Interviewer: The target is a helix-turn-helix transcriptional regulator from unclassified Adlercreutzia, perhaps one domain of it.
Target sequence: MEERRLIGSRIAFARKAAQLNQAELGREIGVSGQTISNWETARYVPSASDVVALSKTLHCSSDFLLGLSDSFTFTQRNRSSHLR
Starting nanobody, numbered sequentially along the chain: QVQLVESGGGLVQAGGSLRLSCAASGRTDSIDYIGWFRQAQGKEREFVATIHWSIGATYYTNSVKGRFTISRDDATNTVYLQMNSLKPEDTAIYYCAAEVDDSNSTLEDQGAYDYWGQGTQVTVSS

Backbone model:
Amino acid sequence: MEERRLIGSRIAFARKAAQLNQAELGREIGVSGQTISNWETARYVPSASDVVALSKTLHCSSDFLLGLSDSFTFTQRNRSSHLR
Amino acid sequence: QVQLVESGGGLVQAGGSLRLSCAASGRTDSIDYIGWFRQAQGKEREFVATIHWSIGATYYTNSVKGRFTISRDDATNTVYLQMNSLKPEDTAIYYCAAEVDDSNSTLEDQGAYDYWGQGTQVTVSS
């Protein structure tokens, strides 16, 4: 579906912006690098809990990941204090 | 095949502004990212900024955040790098590059960019 491809492209962008390869991101959130690849190529759709984990790990809003916002900015969820 | 042509380089005084252009032609529908890299004399080429072709998301190296803006004009398949508040350390040859397969590991990895322009010289005098 078109929405799945948009989500996948946004995951890939946010991952690359965090300077992580797929294996590294997979280790951070507890999935395989192949699972990350499957999400990014829209072979599978991440679950809501997967999106939460991605948002927390990548310091990126879930709205960006889900295509509800076009702005890519770091979020302040924990003690992270830097923006842009 | 994708061809990239940079323009807009030149000599400018510190604190000044310059806008670089990267005109893309050929199989532009295959482009995932257009990025800018720069190489100062005697240094390795370094990442400056990139833009995702379709979603428009942008990413910058820390030293240019707030000063440089990357943007895309869909009508002309041209990417711009607006460089404000220029410093002598911004002096370099600037290259635009296109990534056409979404398999790169990071946005800053120059090895992930498949096509490169010829480069344009930017010189910032103090």
């Amino acid at each position: 579906m078109e929405e799945r491809r948009l989500i996948g492209s946004r995951i890939a962008f946010a991952r690359k912006a965090a300077q992580l390869n797929q294996a590294e991101l997979g280790r951070e959130i507890g999935v395989s690098g192949q699972t990350i690849s499957n999400w990014e190529t829209a072979r599978y759709v991440p679950s809501a809990s997967d999106v939460v984990a991605l948002s927390k790990t990548l310091h990126c809003s879930s709205d960006f990941l889900l295509g509800l916002s076009d702005s890519f900015t770091f979020t302040q969820r924990n003690r992270s204090s830097h923006l842009r | 095949q994708v061809q990239l042509v940079e323009s807009g380089g030149g000599l400018v005084q510190a604190g000044g502004s310059l806008r670089l252009s990267c005109a893309a032609s050929g199989r532009t529908d295959s482009i995932d990212y257009i990025g800018w890299f720069r190489q100062a004399q005697g240094k390795e080429r370094e990442f400056v900024a990139t833009i995702h072709w379709s979603i428009g998301a942008t990413y910058y190296t820390n030293s240019v955040k707030g000063r440089f803006t990357i943007s895309r004009d869909d009508a002309t398949n041209t990417v711009y790098l607006q460089m404000n508040s220029l410093k002598p350390e911004d002096t370099a040859i600037y290259y635009c590059a296109a990534e056409v397969d979404d398999s790169n590991s990071t946005l800053e990895d120059q090895g992930a960019y498949d096509y490169w322009g010829q480069g344009t010289q930017v010189t910032v005098s103090s």
What are the outcomes based on?

Designer: They are computed, not measured: models generate the complexes, and the binding effects are predicted by scoring those interfaces.

Interviewer: Trial 1 combines tyrosine 59 to glutamate, serine 105 to asparagine and threonine 106 to aspartate. Does this variant bind the target less well than the running best, here the starting design?

Designer: Yes, less well, by prediction. Tyr59, in CDR2, packs against target Phe13 and Ala17 and hydrogen-bonds to target Gln19. In CDR3, the backbone of Ser105 hydrogen-bonds to target Arg15, and Thr106 rests on Gln19. The model can't place the variant reliably. A likely factor is that glutamate puts charge where an aromatic ring met Phe13. The start stays the running best.

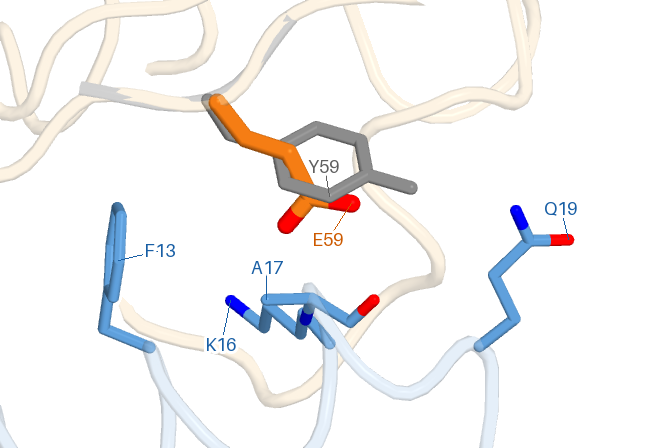
Tyrosine 59 to glutamate, laid onto the earlier pose, with the old side chain gray, the new one orange and target residues Phe13, Lys16, Ala17 and Gln19 blue. The close-ups each come from a single predicted structure, whose polar contacts are dashed; the discussion ignores those that don't recur across predictions.

Interviewer: Trial 2 has tyrosine 59 to phenylalanine, aspartate 102 to tryptophan and serine 105 to asparagine. Is the effect on predicted affinity positive, negative or null?

Designer: Negative. Asp102, in CDR3, forms a salt bridge with target Lys16, and tryptophan has no charge to replace it. Phenylalanine keeps the ring at 59 but loses the hydroxyl. Either could contribute, and with no dependable pose the trial can't separate them. The running best is unchanged.

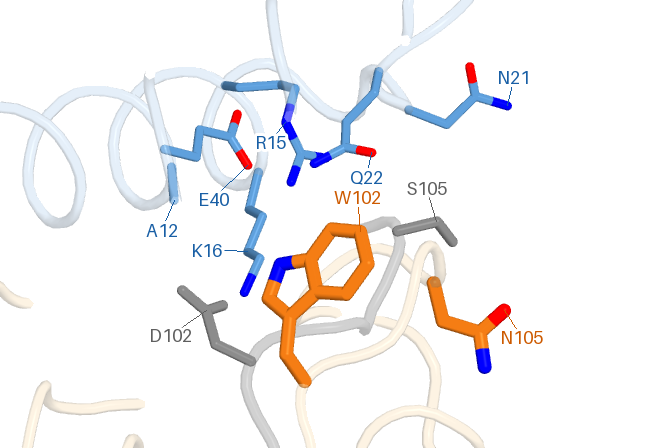
Aspartate 102 to tryptophan and serine 105 to asparagine, laid onto the earlier pose near target Arg15, Lys16, Gln22 and Glu40.

Interviewer: Trial 3 pairs serine 105 to lysine with threonine 106 to serine. Any predicted binding benefit?

Designer: No benefit, no harm. Lys105 loses the backbone bond to Arg15 and only grazes Lys16, a residue of like charge. Ser106, smaller than threonine, makes only slight contact with Lys16 and Gln19. Tyr33, in CDR1, also lets go of Lys16. The contacts look poorer, so they don't explain the level result. Neither mutation is carried forward.

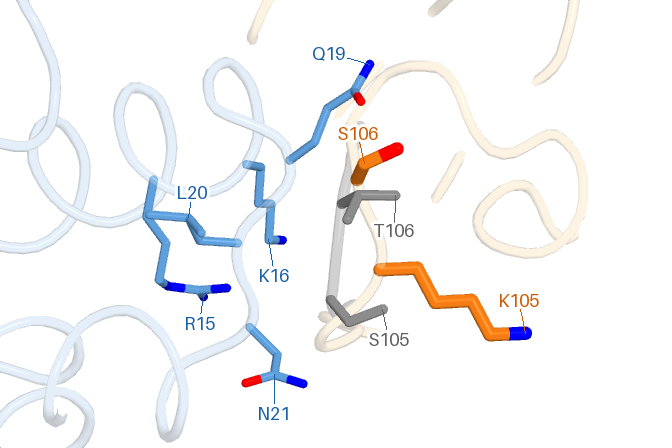
Serine 105 to lysine and threonine 106 to serine, with target Arg15, Lys16, Gln19, Leu20 and Asn21.

Interviewer: Trial 4 makes three CDR3 mutations: asparagine 104 to aspartate, leucine 107 to phenylalanine and glutamate 108 to glutamine. Which direction does the predicted affinity move?

Designer: Upward, by a large margin. Asn104 hardly meets the target, whereas Asp104 forms a salt bridge with Arg15, packs against Asn21 and Gln22, and hydrogen-bonds to the backbone of Gln22. The new negative charge opposite arginine plausibly helps. Phe107 keeps leucine's contacts with Phe13, Lys16 and Ala17, while Gln108 loses glutamate's hydrogen bond to Gln19. All three mutations enter the running best, though their shares are unknown.

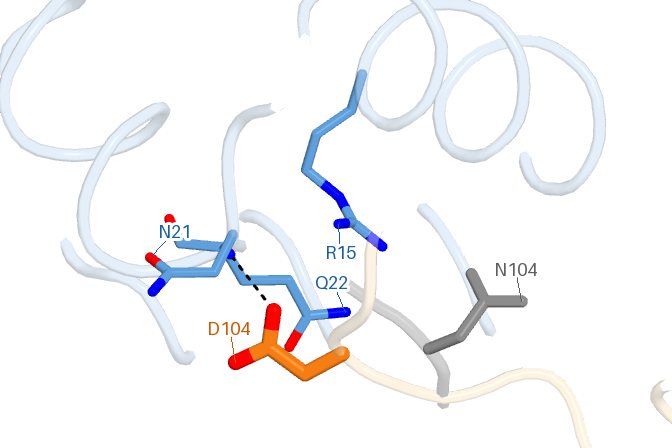
Asparagine 104 to aspartate, the old binder laid onto the new pose, beside target Arg15, Asn21 and Gln22.

Interviewer: Trial 5 changes isoleucine 55 to leucine, alanine 57 to leucine and serine 105 to glycine. Would that be a gain or a loss for predicted binding?

Designer: A gain. In CDR2, residue 55 moves its packing from target Ser9 and Arg10 to Leu6. Leu57 keeps alanine's partners, Phe13 and Phe64, and its larger greasy side chain probably fills that spot better. Gly105 keeps the backbone bond to Arg15 but gives up serine's bond to Lys16. Asp104 trades its salt bridge for backbone hydrogen bonds to Arg15 and Gln22. The trio becomes the running best.

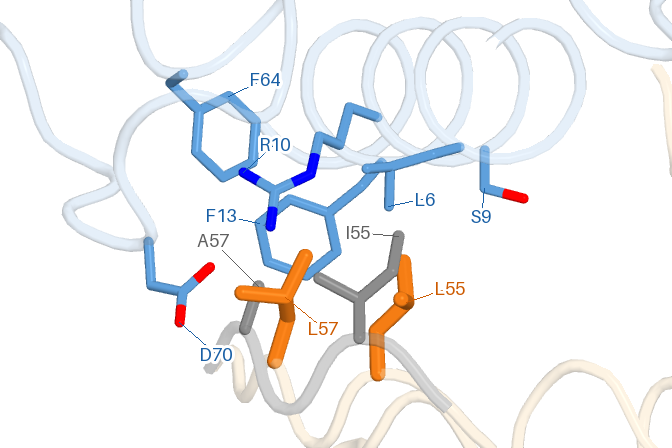
Isoleucine 55 to leucine and alanine 57 to leucine, with target Leu6, Ser9, Arg10, Phe13, Phe64 and Asp70.

Interviewer: Trial 6 tries leucine 57 to tryptophan, serine 103 to arginine and phenylalanine 107 to proline. Does it bind less well than the running best?

Designer: Yes, far less well, as modelled. Ser103 hydrogen-bonds to Arg15 through its backbone and also bonds to Lys16, so arginine there adds positive charge beside two positive target residues. Proline also removes the aromatic ring at 107. Either may matter, as may the bulk of tryptophan, but the model finds no trustworthy placement. Nothing is kept.

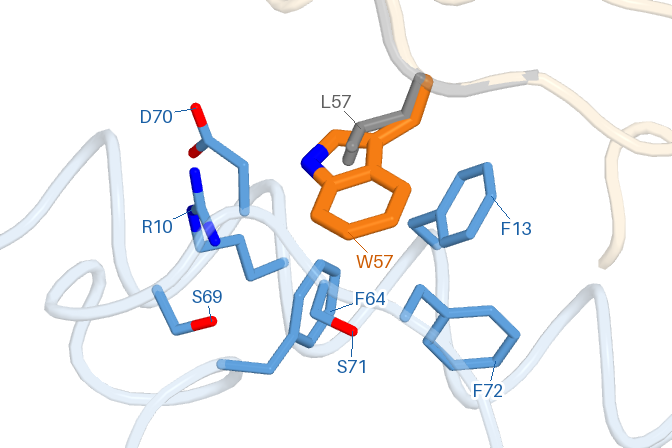
Leucine 57 to tryptophan, laid onto the earlier pose near target Arg10, Phe13, Phe64 and Asp70.

Interviewer: Trial 7 pairs leucine 57 to phenylalanine with aspartate 101 to glutamate. Is the effect on predicted affinity positive, negative or null?

Designer: Positive. Phe57 keeps Phe13 and Phe64 and adds packing on target Arg10 and Asp70. Its broader aromatic surface is the likelier reason, since residue 101, in CDR3, has no steady target contact before or after. Tyr59 also regains its hydrogen bond to Gln19, and Asp102 gains one to Gln22 despite sitting near like-charged Glu40. Both mutations join the running best.

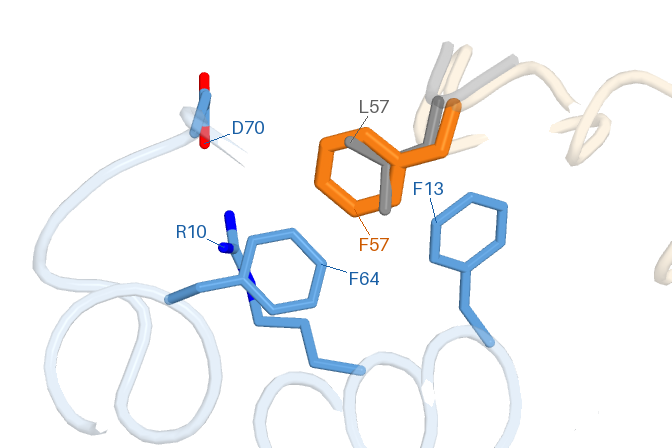
Leucine 57 to phenylalanine, with target Arg10, Phe13, Phe64 and Asp70.

Interviewer: Trial 8 has serine 103 to aspartate, glycine 105 to threonine and phenylalanine 107 to leucine. Any predicted binding benefit?

Designer: None. It's a large liability. Asp103 loses the backbone bond to Arg15, but Thr105 keeps its own, and Leu107 still touches Phe13, Lys16 and Ala17. Asp102 even gains a salt bridge with Lys16, while losing Gln22 and target Thr41. These mixed changes don't account for so steep a drop. The running best stands.

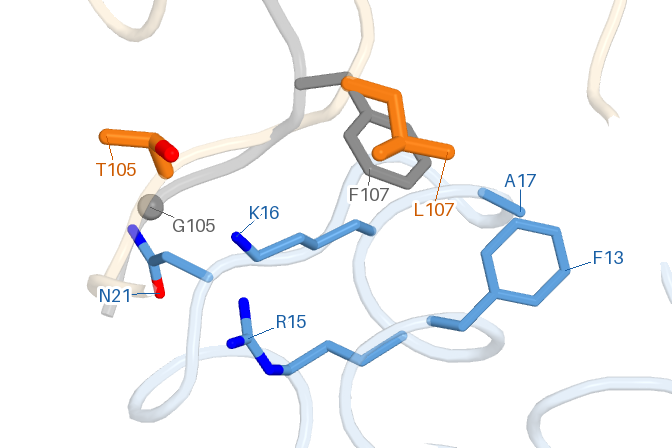
Glycine 105 to threonine and phenylalanine 107 to leucine, with target Phe13, Arg15, Lys16, Ala17 and Asn21.

Interviewer: Trial 9 combines tyrosine 33 to aspartate with phenylalanine 107 to leucine. Which direction does the predicted affinity move?

Designer: Downward, a long way. Tyr33 packs on Phe13, and Phe107 covers Phe13, Lys16 and Ala17. Aspartate probably suits Phe13 poorly, being small and charged where a ring was. The variant has no reliable pose, and leucine's share remains open. The running best is kept.

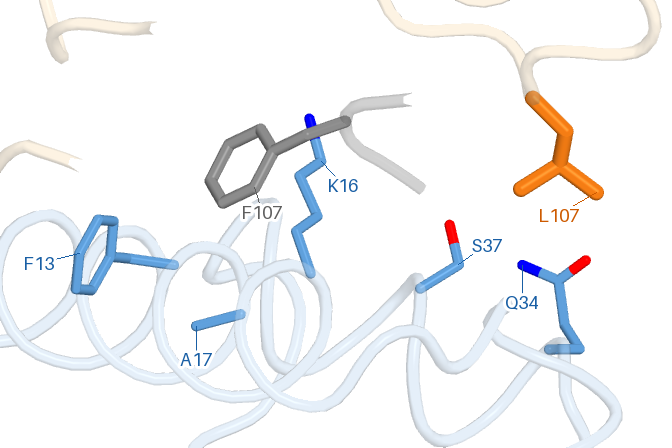
Phenylalanine 107 to leucine, laid onto the earlier pose near target Phe13, Lys16 and Ala17.

Interviewer: Trial 10 puts in two arginines, glutamate 99 to arginine and serine 103 to arginine. A gain or a loss for predicted binding?

Designer: A loss, and a large one. Glu99, in CDR3, forms a salt bridge with Lys16, and Ser103's backbone bonds to Arg15. Two new positive charges facing a positive patch would be expected to repel it. The model offers no confident arrangement, and neither arginine is adopted.

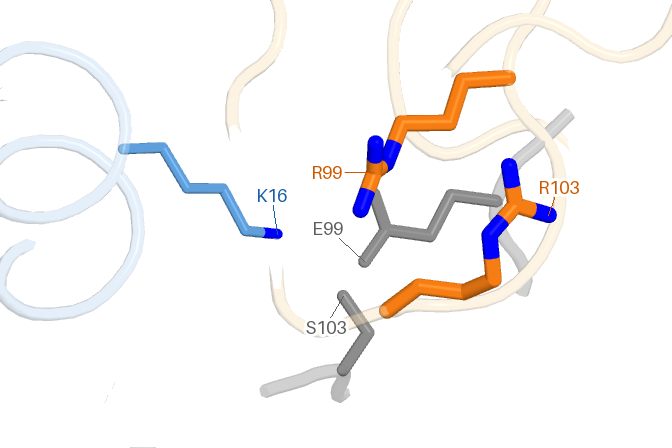
Glutamate 99 to arginine and serine 103 to arginine, with target Lys16.

Interviewer: Trial 11 makes phenylalanine 57 to methionine and threonine 106 to arginine. Does it bind less well than the running best?

Designer: Yes, less well, on the predictions. Met57 still packs on Phe13 and Phe64 but drops Arg10 and Asp70, perhaps because it lacks the flat ring. Arg106 keeps threonine's contacts with Gln19 and target Leu20. Asp102 loses Gln22 and Thr41 as well. The running best doesn't move.

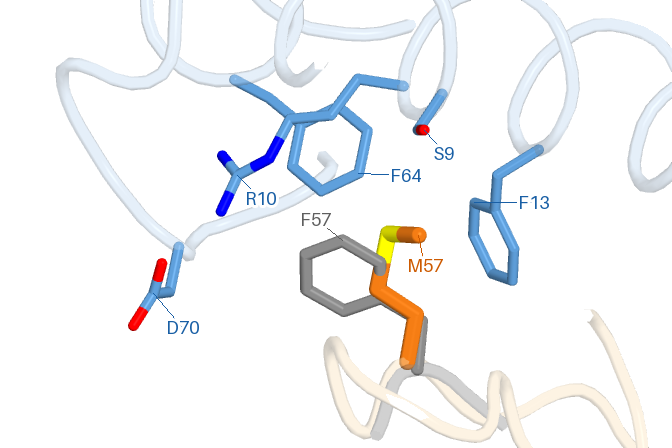
Phenylalanine 57 to methionine, with target Ser9, Arg10, Phe13, Phe64 and Asp70.

Interviewer: Trial 12 changes tyrosine 33 to lysine, aspartate 102 to serine and aspartate 104 to isoleucine. Is the effect on predicted affinity positive, negative or null?

Designer: Negative, and strongly so. Tyr33 packs on Phe13, Asp102 bonds to Gln22 and rests on Thr41, and Asp104 engages Arg15 and Gln22. The variant removes two negative charges and adds a positive one near a largely positive surface, which may explain the fall. Its pose can't be trusted in detail, and the running best remains.

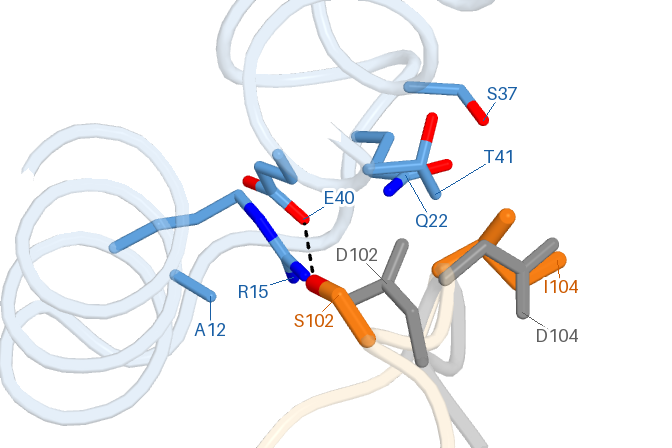
Aspartate 102 to serine and aspartate 104 to isoleucine, with target Arg15, Gln22, Glu40 and Thr41.

Interviewer: Trial 13 has aspartate 102 to asparagine, serine 103 to glutamate and phenylalanine 107 to isoleucine. Any predicted binding benefit?

Designer: None. It's a serious liability. Asparagine removes the like charge beside Glu40, yet the variant still falls far behind. Isoleucine gives up the ring that packs on Phe13, Lys16 and Ala17, a plausible contributor. No settled pose shows which mutation matters most, so all three are dropped.

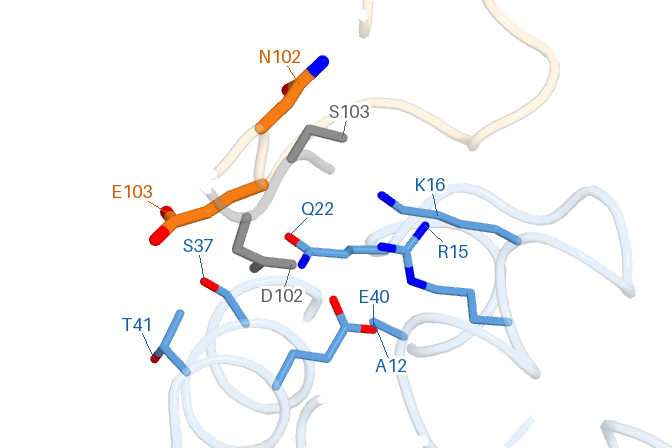
Aspartate 102 to asparagine and serine 103 to glutamate, laid onto the earlier pose near target Arg15, Lys16, Gln22 and Glu40.

Interviewer: Trial 14 tries phenylalanine 57 to lysine, tyrosine 59 to glutamate and glycine 105 to serine. Which direction does the predicted affinity move?

Designer: Downward, by a wide margin. Phe57 packs on Arg10, Phe13, Phe64 and Asp70. Tyr59 packs on Ala17 and hydrogen-bonds to its backbone and to Gln19. Replacing two aromatic rings with charged chains is the likely trouble, though the model can't settle on a pose. The running best holds.

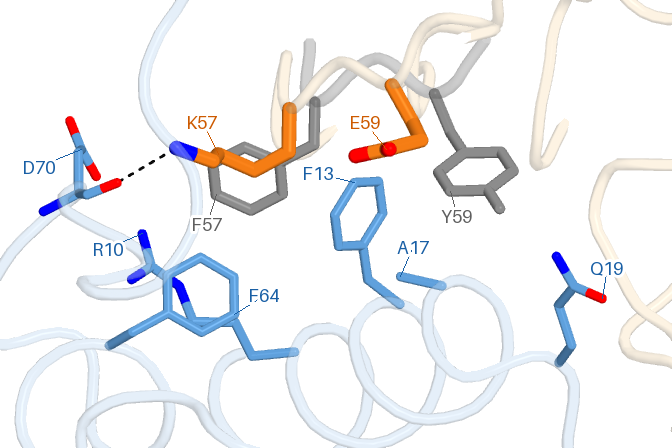
Phenylalanine 57 to lysine and tyrosine 59 to glutamate, with target Arg10, Phe13, Ala17, Gln19 and Phe64.

Interviewer: Trial 15 makes leucine 55 to tyrosine, tyrosine 59 to histidine and aspartate 104 to leucine. A gain or a loss for predicted binding?

Designer: A heavy loss. Tyr55 swaps target Met1 for Ser9 while keeping Leu6. His59 packs on Phe13 and Ala17 but loses both hydrogen bonds. Leu104 keeps every listed contact, including the backbone bonds, but not the negative charge near Arg15, which may count against it. Phe57 also loses Phe64 and Asp70. The running best is untouched.

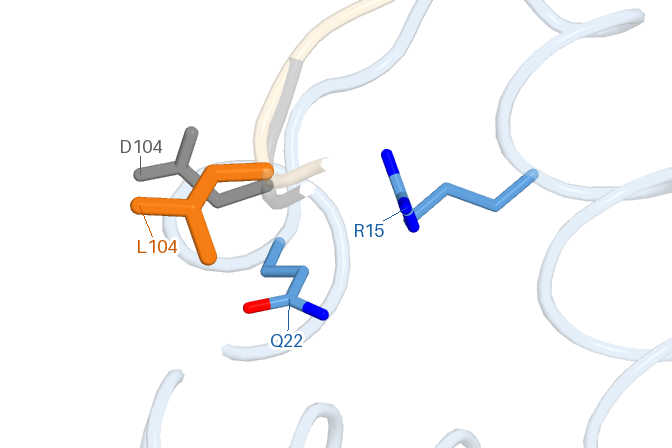
Aspartate 104 to leucine, with target Arg15 and Gln22.

Interviewer: Trial 16 has threonine 58 to methionine, serine 103 to glutamate and aspartate 104 to glutamate. Does it bind less well than the running best?

Designer: Yes, less well, in the model's estimate. Met58, in CDR2, only brushes Phe13 and target Leu83. Glu103's backbone bonds to Arg15 and Gln22, and Glu104 retains aspartate's contacts. What disappears is Asp102's bond to Gln22 and its packing on Thr41, a possible cause. No mutation is kept.

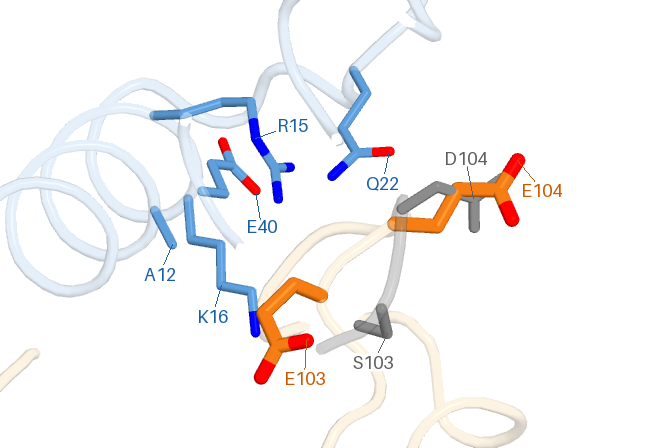
Serine 103 to glutamate and aspartate 104 to glutamate, with target Arg15, Lys16, Gln22 and Glu40.

Interviewer: Trial 17 combines tyrosine 33 to phenylalanine, leucine 55 to methionine and aspartate 104 to glutamate. Is the effect on predicted affinity positive, negative or null?

Designer: Null, or close to it. Phe33 keeps Phe13 and adds Lys16. Met55 shifts from Met1 and Leu6 to Ser9 and Arg10. Glu104 holds the same contacts as aspartate. Each swap preserves the general character of the side chain, which fits the level result. The running best still isn't replaced.

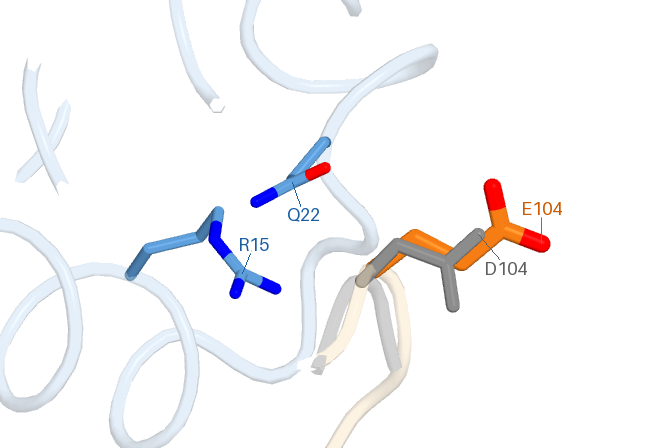
Aspartate 104 to glutamate, with target Arg15 and Gln22.

Interviewer: Trial 18 has leucine 55 to valine, aspartate 104 to glutamate and phenylalanine 107 to proline. Any predicted binding benefit?

Designer: None. It's a large liability. Glu104 also appears in the level trial 17, so suspicion falls more on Val55 or Pro107. Proline lacks the aromatic surface that Phe107 lays on Phe13, Lys16 and Ala17. With no dependable pose, that stays an inference, and the running best is retained.

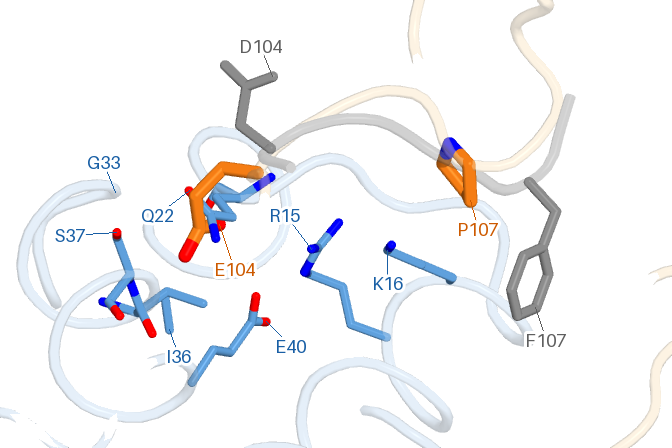
Aspartate 104 to glutamate and phenylalanine 107 to proline, laid onto the earlier pose near target Arg15, Lys16, Gln22 and Glu40.

Interviewer: Which design finishes as the overall best?

Designer: The one from trial 7, predicted to bind far better than the start. It carries the mutations of trials 4, 5 and 7.
Final design: QVQLVESGGGLVQAGGSLRLSCAASGRTDSIDYIGWFRQAQGKEREFVATIHWSLGFTYYTNSVKGRFTISRDDATNTVYLQMNSLKPEDTAIYYCAAEVEDSDGTFQDQGAYDYWGQGTQVTVSS

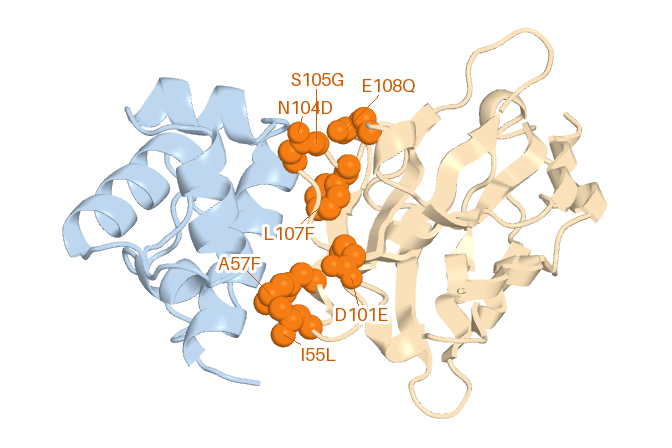
The whole final complex, with the target pale blue, the binder pale orange and the side chains that differ from the start shown as orange spheres.

Interviewer: So what does this target want from a binder?

Designer: The predictions favor a greasy, aromatic patch beside a negatively charged one. Around target Phe13, they favor aromatic rings at 33, 57 and 59. Phenylalanine at 33 sits in a level trial, while aspartate and lysine appear only in large losses. At 57, leucine and then phenylalanine come with gains; tryptophan, methionine and lysine come with losses. Every replacement of Tyr59 is in a losing trial, so its ring and hydroxyl both look worth keeping.

Position 55 favors leucine, and methionine seems tolerable. Phenylalanine suits 107: leucine, isoleucine and proline, tried against it, all sit in large losses, though never alone.

Facing Arg15 and Lys16, the predictions favor acids at 99, 102 and 104. Glutamate at 104 is less certain, with one level trial and two losses in mixed company. Keep serine at 103, where arginine, aspartate and glutamate all accompany losses, and glycine at 105, whose backbone meets Arg15.

Above all, avoid positive charge facing Arg15 and Lys16, and charged side chains against Phe13. Most mutations here are tested in groups, so these are leanings, not isolated effects.